# Shaping a nanobody against the ParE toxin

A lone methionine sits among the arginines, glutamates and branched hydrophobic residues of this binding site, which spans helices and an exposed strand. The target is ParE, the toxin of the type II toxin-antitoxin system parDE from Bacillota, and the binder is a nanobody.

Target sequence: MRIEISRQAEKDLAKIEMPIRKRIIKELLDLENSLAGKDIKKLKGEIDRWRLRVGDYHIIMTIDQDKVIILVLHIGHRREIYR

Starting nanobody: EVQLVESGGGLVQAGDSLRLSCTASGRGFDDYAYAWFRQAPGKEREFVSVIAVRRGSTDYADSVRGRFSISADSAKNTVYLQMNSLKPEDTAVYYCAVMHKLFFLIASDVNVPSHWGQGTQVTVSS

Folding the sequences together gives this model.
């Protein structure tokens, strides 16, 4: 799979402290090799929306199996998502 | 295997400009991020600038922001560092480095690049 990051996701990552930012980026890089063993769930009620969890952060993305592309849409802390 | 060749270094006077080039071999030039680092005598290698080629996003160390400009020419597989208003403090060996595009946002970490060039000397006299 190839990972693409939206401009919004880039802005979201830039706001996250460096240690956590590195962890998220390394997890995203791992998705290029395999989705196996990752905390990924399909979001109900939305077309082609998936959530990857890394610690307290949720990464919202689309997964196109035919084009072999994962597009990261935005990233947020799980508590802020419930606000 | 990716190889990086820097050029354009030299001896200049304070206030001068100089443009460095880094030519990358291999495929997929547009799919990477490229960075410039520098190392002055007796100091650690430090981040200067980074470009994510396909997106065109750039970032700079605070010490060079406003004076240096990074760019890329995909047709030539080449990254440039335009260095204006040079100071004696800019004297260093300048290294080109390549990394996965996802690492653009953490490019300031010297452990992130996968490959390094051999370096080109820039000397700025007062």
């Amino acid at each position: 799979m190839r990972i693409e990051i939206s401009r919004q996701a880039e802005k979201d990552l830039a706001k996250i402290e460096m240690p956590i930012r590195k962890r998220i980026i390394k997890e995203l890089l791992d998705l290029e090799n395999s989705l196996a063993g990752k905390d990924i769930k399909k979001l109900k009620g939305e077309i082609d929306r998936w959530r990857l969890r890394v610690g307290d952060y949720h990464i919202i993305m689309t997964i196109d199996q035919d084009k072999v592309i994962i597009l990261v849409l935005h990233i947020g802390h799980r508590r802020e998502i419930y606000r | 295997e990716v190889q990086l060749v820097e050029s354009g270094g030299g001896l200049v006077q304070a206030g001068d400009s100089l443009r460095l080039s880094c030519t990358a071999s291999g495929r997929g030039f547009d799919d990477y991020a490229y960075a410039w680092f520098r190392q002055a005598p007796g100091k650690e290698r430090e981040f200067v600038s980074v470009i994510a080629v396909r997106r065109g996003s750039t970032d700079y160390a605070d010490s060079v922001r406003g004076r240096f400009s990074i760019s890329a020419d995909s047709a030539k597989n080449t990254v440039y560092l335009q260095m204006n208003s040079l100071k004696p403090e800019d004297t260093a060996v300048y290294y080109c480095a390549v990394m996965h595009k996802l690492f653009f946002l953490i490019a300031s970490d010297v452990n992130v690049p996968s490959h390094w060039g051999q370096g080109t000397q820039v000397t700025v006299s007062s």

Every structure and outcome here comes from computer prediction, and none has been measured. Residues are numbered sequentially along each chain, not by an antibody scheme. Each trial mutates the template, meaning the best nanobody so far, and is compared with it. Mutations are dropped unless they are said to be kept.

## Trial 1

Binder F103, in CDR3, rests against target I25 and L29. What does F103->W do?

Prediction: It sharply diminishes binding, and the model cannot place the nanobody reliably. Tryptophan is also hydrophobic, but its double ring is probably too bulky for this helix surface.

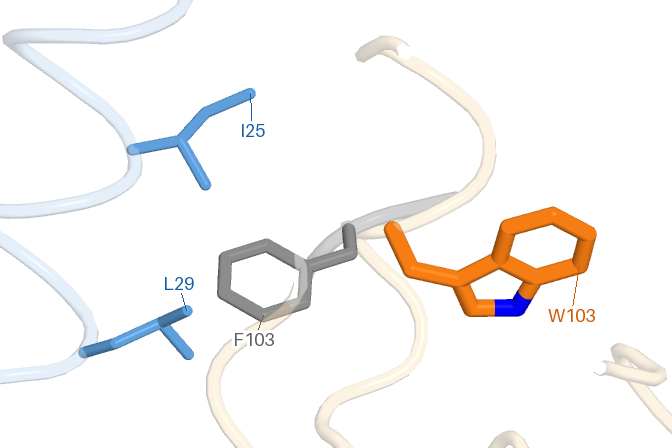
F103->W beside target I25 and L29, with the old side chain gray, the new one orange and target residues blue. Only one of the repeated predictions is pictured each time, with dashes for its possible hydrogen bonds; some don't hold up in repeat predictions, and the text doesn't count them.

## Trial 2

Binder S57 in CDR2 grazes target R7 and E10, and F104 in CDR3 grazes E10. How do S57->I and F104->P fare together?

Prediction: The pair underperforms badly in silico, with no dependable complex. Proline may distort CDR3, or isoleucine may suit its charged neighbours poorly.

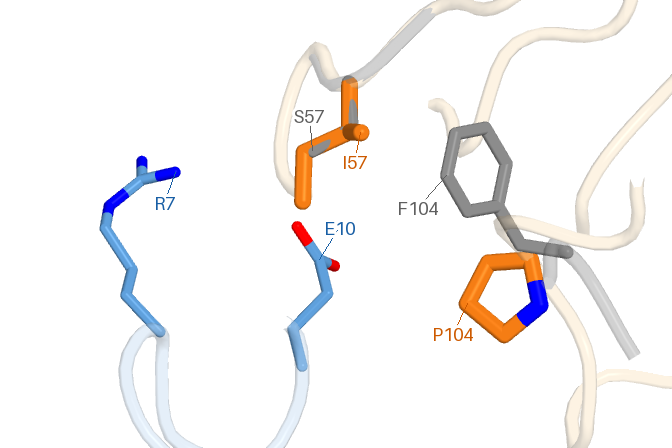
S57->I and F104->P laid onto the template's pose, near target R7 and E10.

## Trial 3

Binder L105 touches target E10 and L13, and its backbone hydrogen-bonds to R21. Binder I106 lies against target M18, R21, K22 and I25. What follows from L105->Q and I106->M, with S57->K at the edge?

Prediction: Binding is expected to fall steeply, and the pose becomes uncertain. A polar glutamine beside target L13 is a plausible cause, though the mutations cannot be separated.

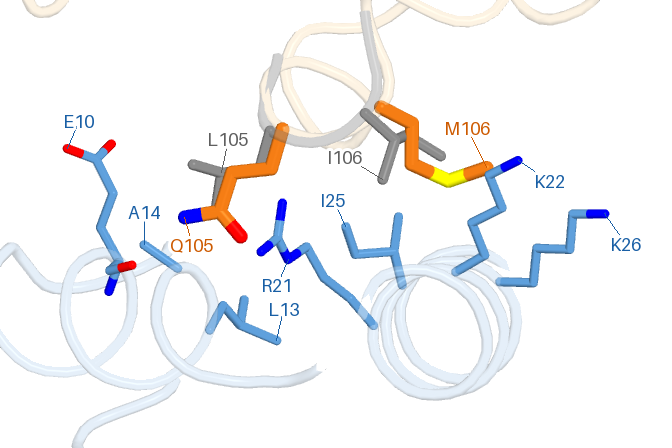
L105->Q and I106->M laid onto the template's pose, near target L13, R21, K22 and I25.

## Trial 4

Binder R55 in CDR2 forms a salt bridge with target E10, hydrogen-bonds to the I5 backbone and leans on R7. Binder L102 nestles among target I3, I5, L28 and L29. What about R55->G, S57->N and L102->I?

Prediction: This variant falls far below the template in silico and has no trustworthy pose. Glycine cannot supply arginine's charge or reach, which may account for much of the loss.

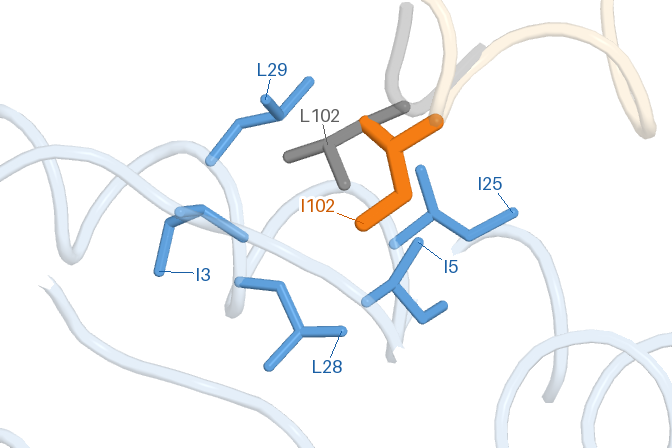
L102->I among target I3, I5, I25, L28 and L29.

## Trial 5

Binder D109 in CDR3 forms a salt bridge with target K22. What is the effect of D109->Y?

Prediction: This mutation alone is predicted to diminish binding severely, leaving the complex unresolved. The lysine probably needs a compact acidic partner, and tyrosine is large and neutral.

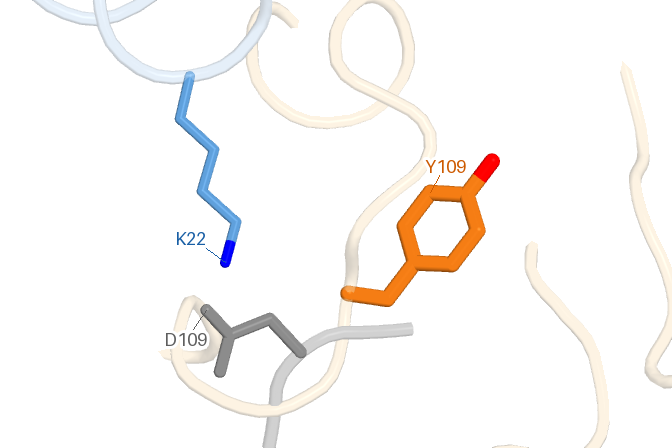
D109->Y laid onto the template's pose, beside target K22.

## Trial 6

Binder L105 touches target L13, and I106 covers the patch around M18 and I25. How does the nanobody respond to L105->R and I106->M?

Prediction: It underperforms by a wide margin in silico, without a credible pose. Arginine could in principle pair with target E10, but it likely brings charge into a hydrophobic contact. Methionine's share is unknown.

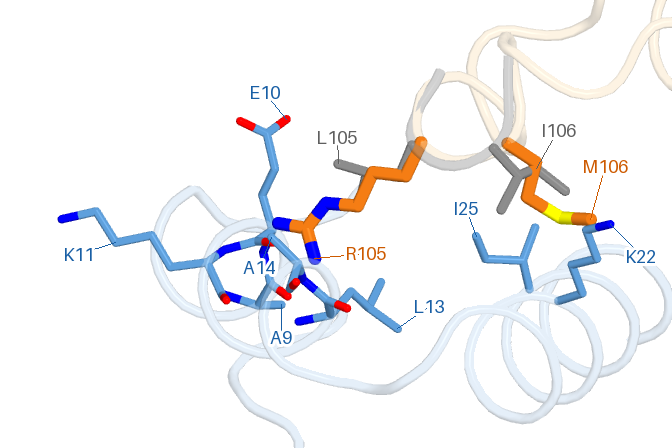
L105->R and I106->M laid onto the template's pose, near target E10, L13, K22 and I25.

## Trial 7

Binder R55 pairs with target E10, while L102 and L105 lie against target I5 and L13, respectively. What comes of R55->S, L102->W and L105->Y?

Prediction: Computed binding drops heavily, and no reliable arrangement emerges. Serine gives up the salt bridge, and the aromatic rings may overfill spaces that fit leucine.

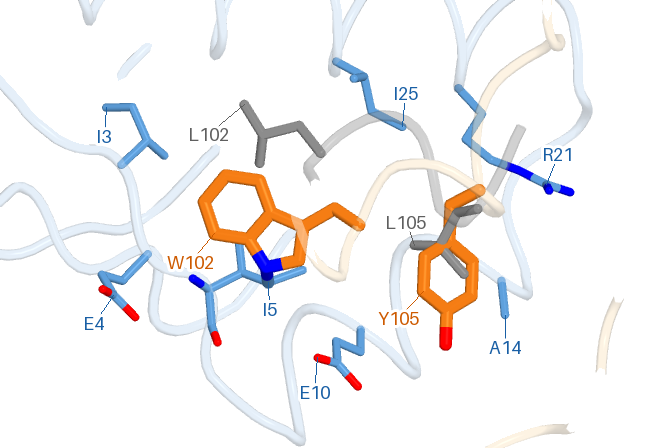
L102->W and L105->Y near target I3, I5, E10, R21 and I25.

## Trial 8

Binder F103 meets target I25 and L29, and I106 meets M18, R21, K22 and I25. How do F103->Y and I106->V compare?

Prediction: The pair outperforms the template in silico, and both mutations are kept. Each new residue retains its predecessor's partners. Binder R55 settles against target E10, while L102 loses touch with L28 and D109 sits less snugly on K22. These modest changes of shape may ease the loop's fit, but the contacts do not clearly explain the gain.

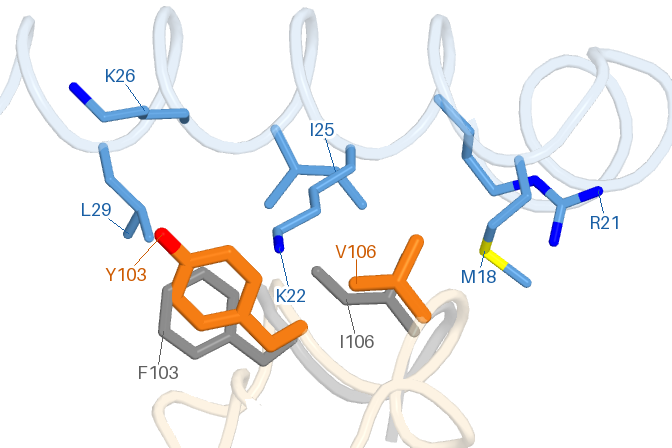
I106->V and F103->Y beside target M18, R21, K22, I25 and L29.

## Trial 9

Binder R55 holds target I5, R7 and E10, S57 skims R7 and E10, and F104 now has no lasting contact. What happens with R55->Y, S57->R and F104->H?

Prediction: Binding is predicted to diminish greatly, and the docking is unreliable. An arginine at 57 apparently does not make up for losing the one at 55, although histidine may also contribute.

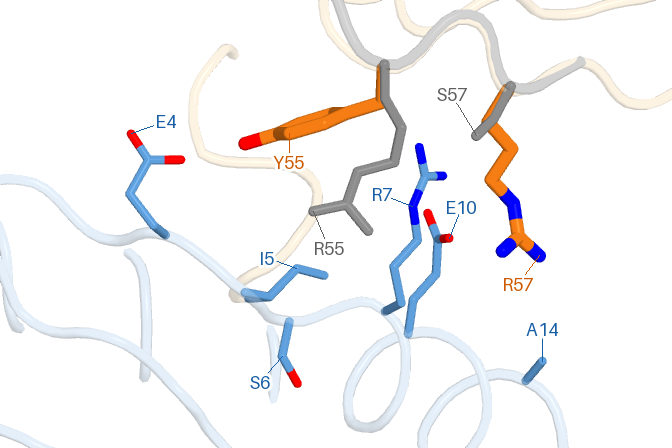
R55->Y and S57->R laid onto the template's pose, near target I5, S6, R7 and E10.

## Trial 10

Binder D31 in CDR1 has no stable partner, K101 in CDR3 forms a salt bridge with target E4, and Y103 covers I25 and L29. What do D31->R, K101->Y and Y103->L bring?

Prediction: Together they are predicted to boost binding, and all three join the template. Y101 lies against target E4 and hydrogen-bonds to it and to the backbone of I3 and I5. L103 touches only L29, and R31 comes near the like-charged target R2. Close contact with target E10 shifts from binder R55 and L105 to F104, and D109 tucks back against K22. Engaging the strand's backbone plausibly outweighs the lost salt bridge, though no mutation is tested alone.

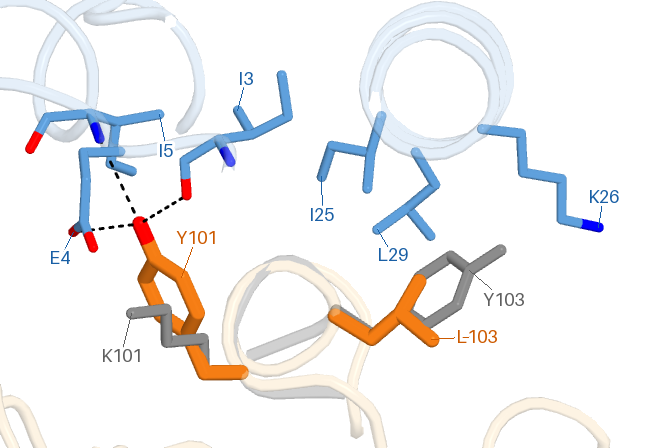
K101->Y and Y103->L beside target I3, E4, I5, I25 and L29.

## Trial 11

Binder Y101 bonds to the target strand, V106 sits by target M18, and D109 pairs with K22. Where do Y101->L, V106->I and D109->N lead?

Prediction: The variant does far worse in silico, with no settled pose. Isoleucine at 106 was compatible with the starting complex, so the likelier causes are the loss of tyrosine and of aspartate's charge.

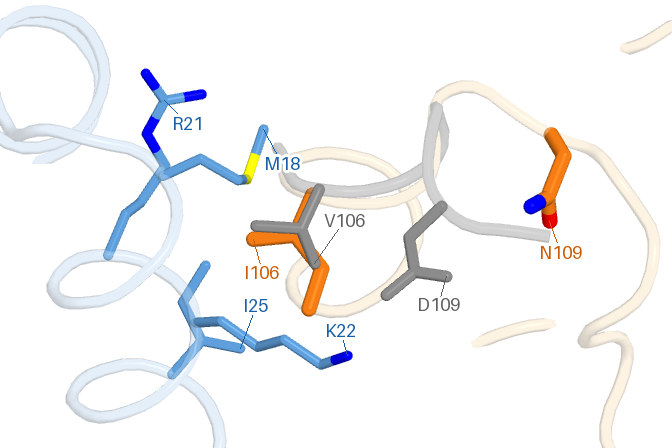
V106->I and D109->N near target M18, R21, K22 and I25.

## Trial 12

Binder R55 links target I5 and E10, and Y101 contacts I3, E4 and I5. What is the result of R55->N and Y101->I?

Prediction: Modelled binding is much weaker, and the nanobody's placement is doubtful. Asparagine is short and uncharged, and isoleucine's side chain cannot hydrogen-bond, so the hold on the strand may loosen from both positions.

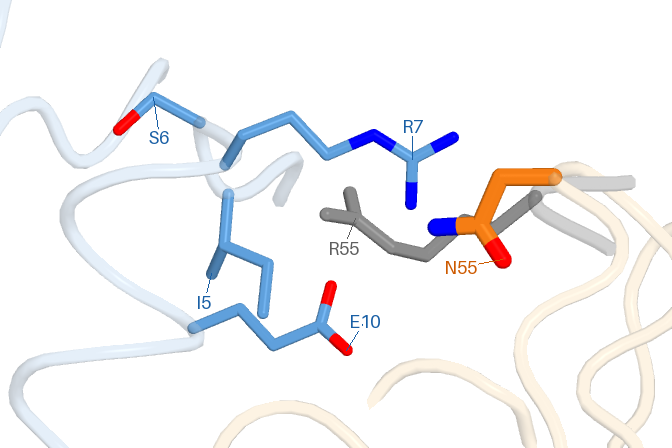
R55->N laid onto the template's pose, near target I5, S6, R7 and E10.

## Trial 13

Binder V106 lies against target M18, R21, K22 and I25, S108 brushes M18, and D109 pairs with K22. How do V106->F, S108->F and D109->Y perform?

Prediction: They underperform heavily in silico and give no convincing complex. D109->Y alone had that effect in trial 5, so little can be concluded about the phenylalanines.

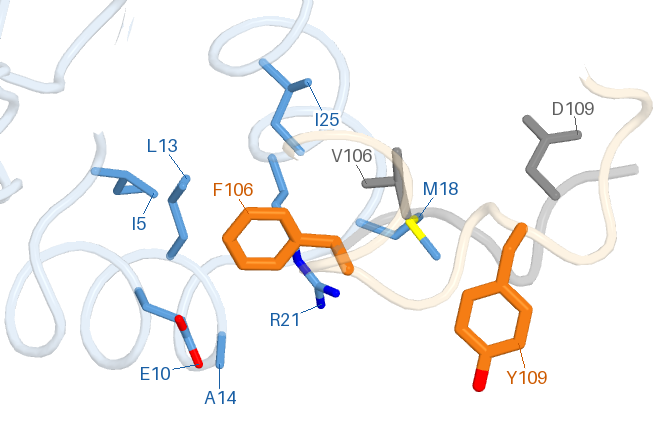
V106->F and D109->Y with target L13, M18, R21 and I25.

## Trial 14

Binder S114, late in CDR3, makes no persistent contact with the target. What does S114->A do?

Prediction: It is predicted to boost binding and enters the template. Alanine also stays clear of the target, while binder R55 gains a hydrogen bond to the backbone of target S6. The effect may come through loop conformation, but direct contacts do not explain it.

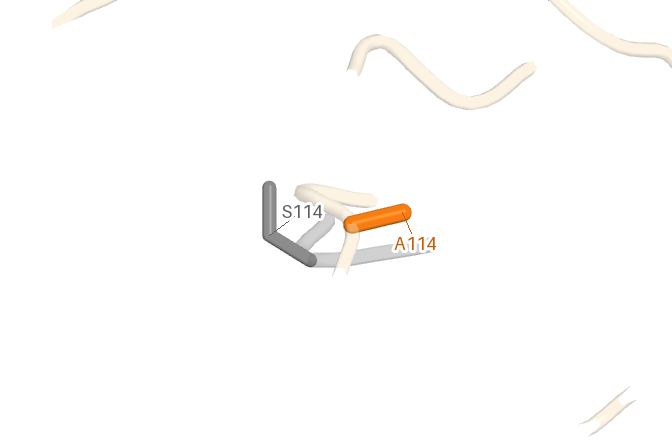
S114->A, with no target residue close enough to be drawn.

## Trial 15

Binder S57 now hydrogen-bonds to target E10, L102 touches I5 and L29, and L103 touches L29. What happens under S57->R, L102->I and L103->H?

Prediction: The trio is predicted to diminish binding substantially, although a pose is still obtained. R57 forms a salt bridge with target E10, as binder R54 does with E4. H103 stays on target L29, and I102 touches I3, I5 and I25 but leaves L29. Binder R55 and Y101 lose their hydrogen bonds to the backbone of target S6 and I3, and H100 loosens against E32. The new salt bridges seem not to repay this altered fit.

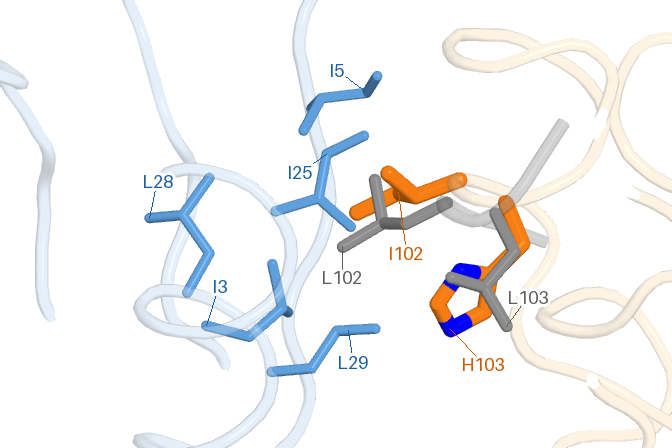
L102->I and L103->H among target I3, I5, I25, L28 and L29.

## Trial 16

Binder R55 engages target I5, S6, R7 and E10, F104 rests on E10, and L105 lies against L13 and I25. What about R55->G, F104->M and L105->S?

Prediction: Expected binding falls a long way, and the model finds no secure pose. Glycine and serine probably strip away both a polar anchor and a hydrophobic one, obscuring any effect of methionine.

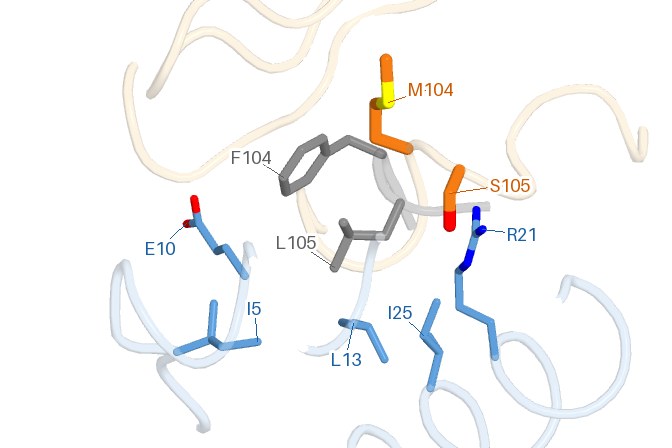
L105->S and F104->M near target I5, E10, L13, R21 and I25.

## Trial 17

Binder L105 contacts target L13 and I25, and its backbone bonds to R21. How does L105->E fare?

Prediction: It underperforms drastically in silico, leaving the pose undetermined. Although target R21 is close, a carboxylate is probably costly to bury against L13 and I25, and target E10 may repel it.

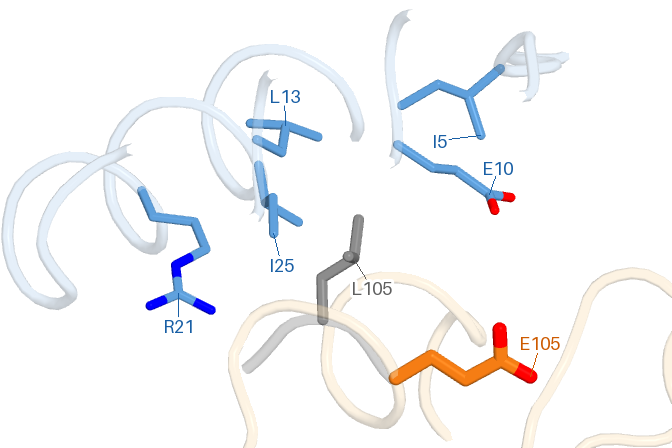
L105->E beside target E10, L13, R21 and I25.

## Trial 18

Binder Y101 hydrogen-bonds to the backbone of target I3 and I5, L102 touches I5 and L29, and F104 touches E10. What follows from Y101->F, L102->R and F104->M?

Prediction: A large loss of binding is computed, with no reliable structure for the complex. Arginine puts charge in a hydrophobic groove and phenylalanine lacks tyrosine's hydroxyl, so either could be responsible.

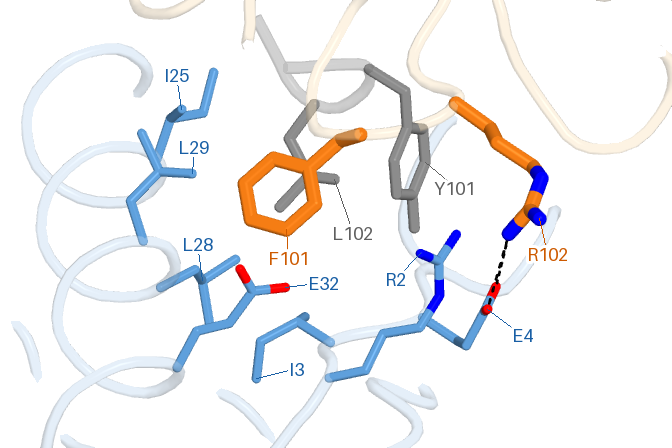
Y101->F and L102->R near target I3, E4, I25, L28 and L29.

## Trial 19

Binder L105 still sits against target L13 and I25, near R21. What is the effect of L105->R alone?

Prediction: Arginine is predicted to diminish binding sharply, and the pose is again uncertain. Since glutamate does the same, this spot appears to favor a hydrophobic side chain over either charge.

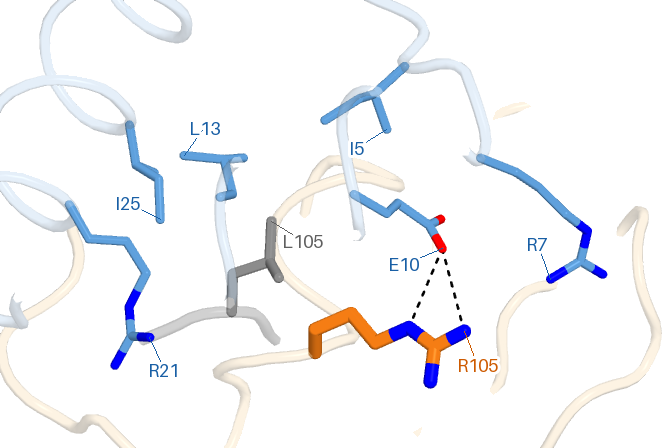
L105->R beside target E10, L13, R21 and I25.

## The resulting design

The best design is the template from trial 14, carrying D31->R, K101->Y, F103->L, I106->V and S114->A. It far outperforms the starting nanobody in silico, and its interface is predicted with confidence.

Final nanobody: EVQLVESGGGLVQAGDSLRLSCTASGRGFDRYAYAWFRQAPGKEREFVSVIAVRRGSTDYADSVRGRFSISADSAKNTVYLQMNSLKPEDTAVYYCAVMHYLLFLVASDVNVPAHWGQGTQVTVSS

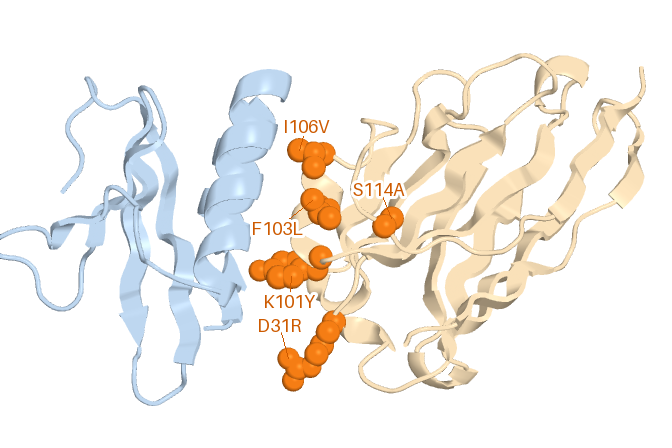
The final complex, with the target pale blue, the binder pale orange and side chains that differ from the start as orange spheres.

## What this target wants

The predictions favor a CDR3 that lays medium-sized hydrophobic side chains across the site. Binder L102 meets target I5 and L29, L103 meets L29, L105 meets L13 and I25, and V106 meets M18, R21 and K22. Position 103 also accommodates phenylalanine or tyrosine, and 106 accommodates isoleucine.

Around this core, the favored design has specific polar partners. Binder R55 pairs with target E10 and bonds to the backbone at I5 and S6, Y101 bonds to the backbone of I3 and I5, and D109 pairs with K22. Binder H100, never varied, hydrogen-bonds to target E32. Away from the interface, alanine is favored over serine at 114.

The clearest things to avoid, each tested alone, are either charge at 105, tryptophan at 103 and tyrosine at 109. Every variant replacing R55 or L102 also fares far worse in silico, though always alongside other mutations. Overall, the predictions favor preserving hydrophobic fit and bonds to the target's backbone over adding bulk or extra salt bridges.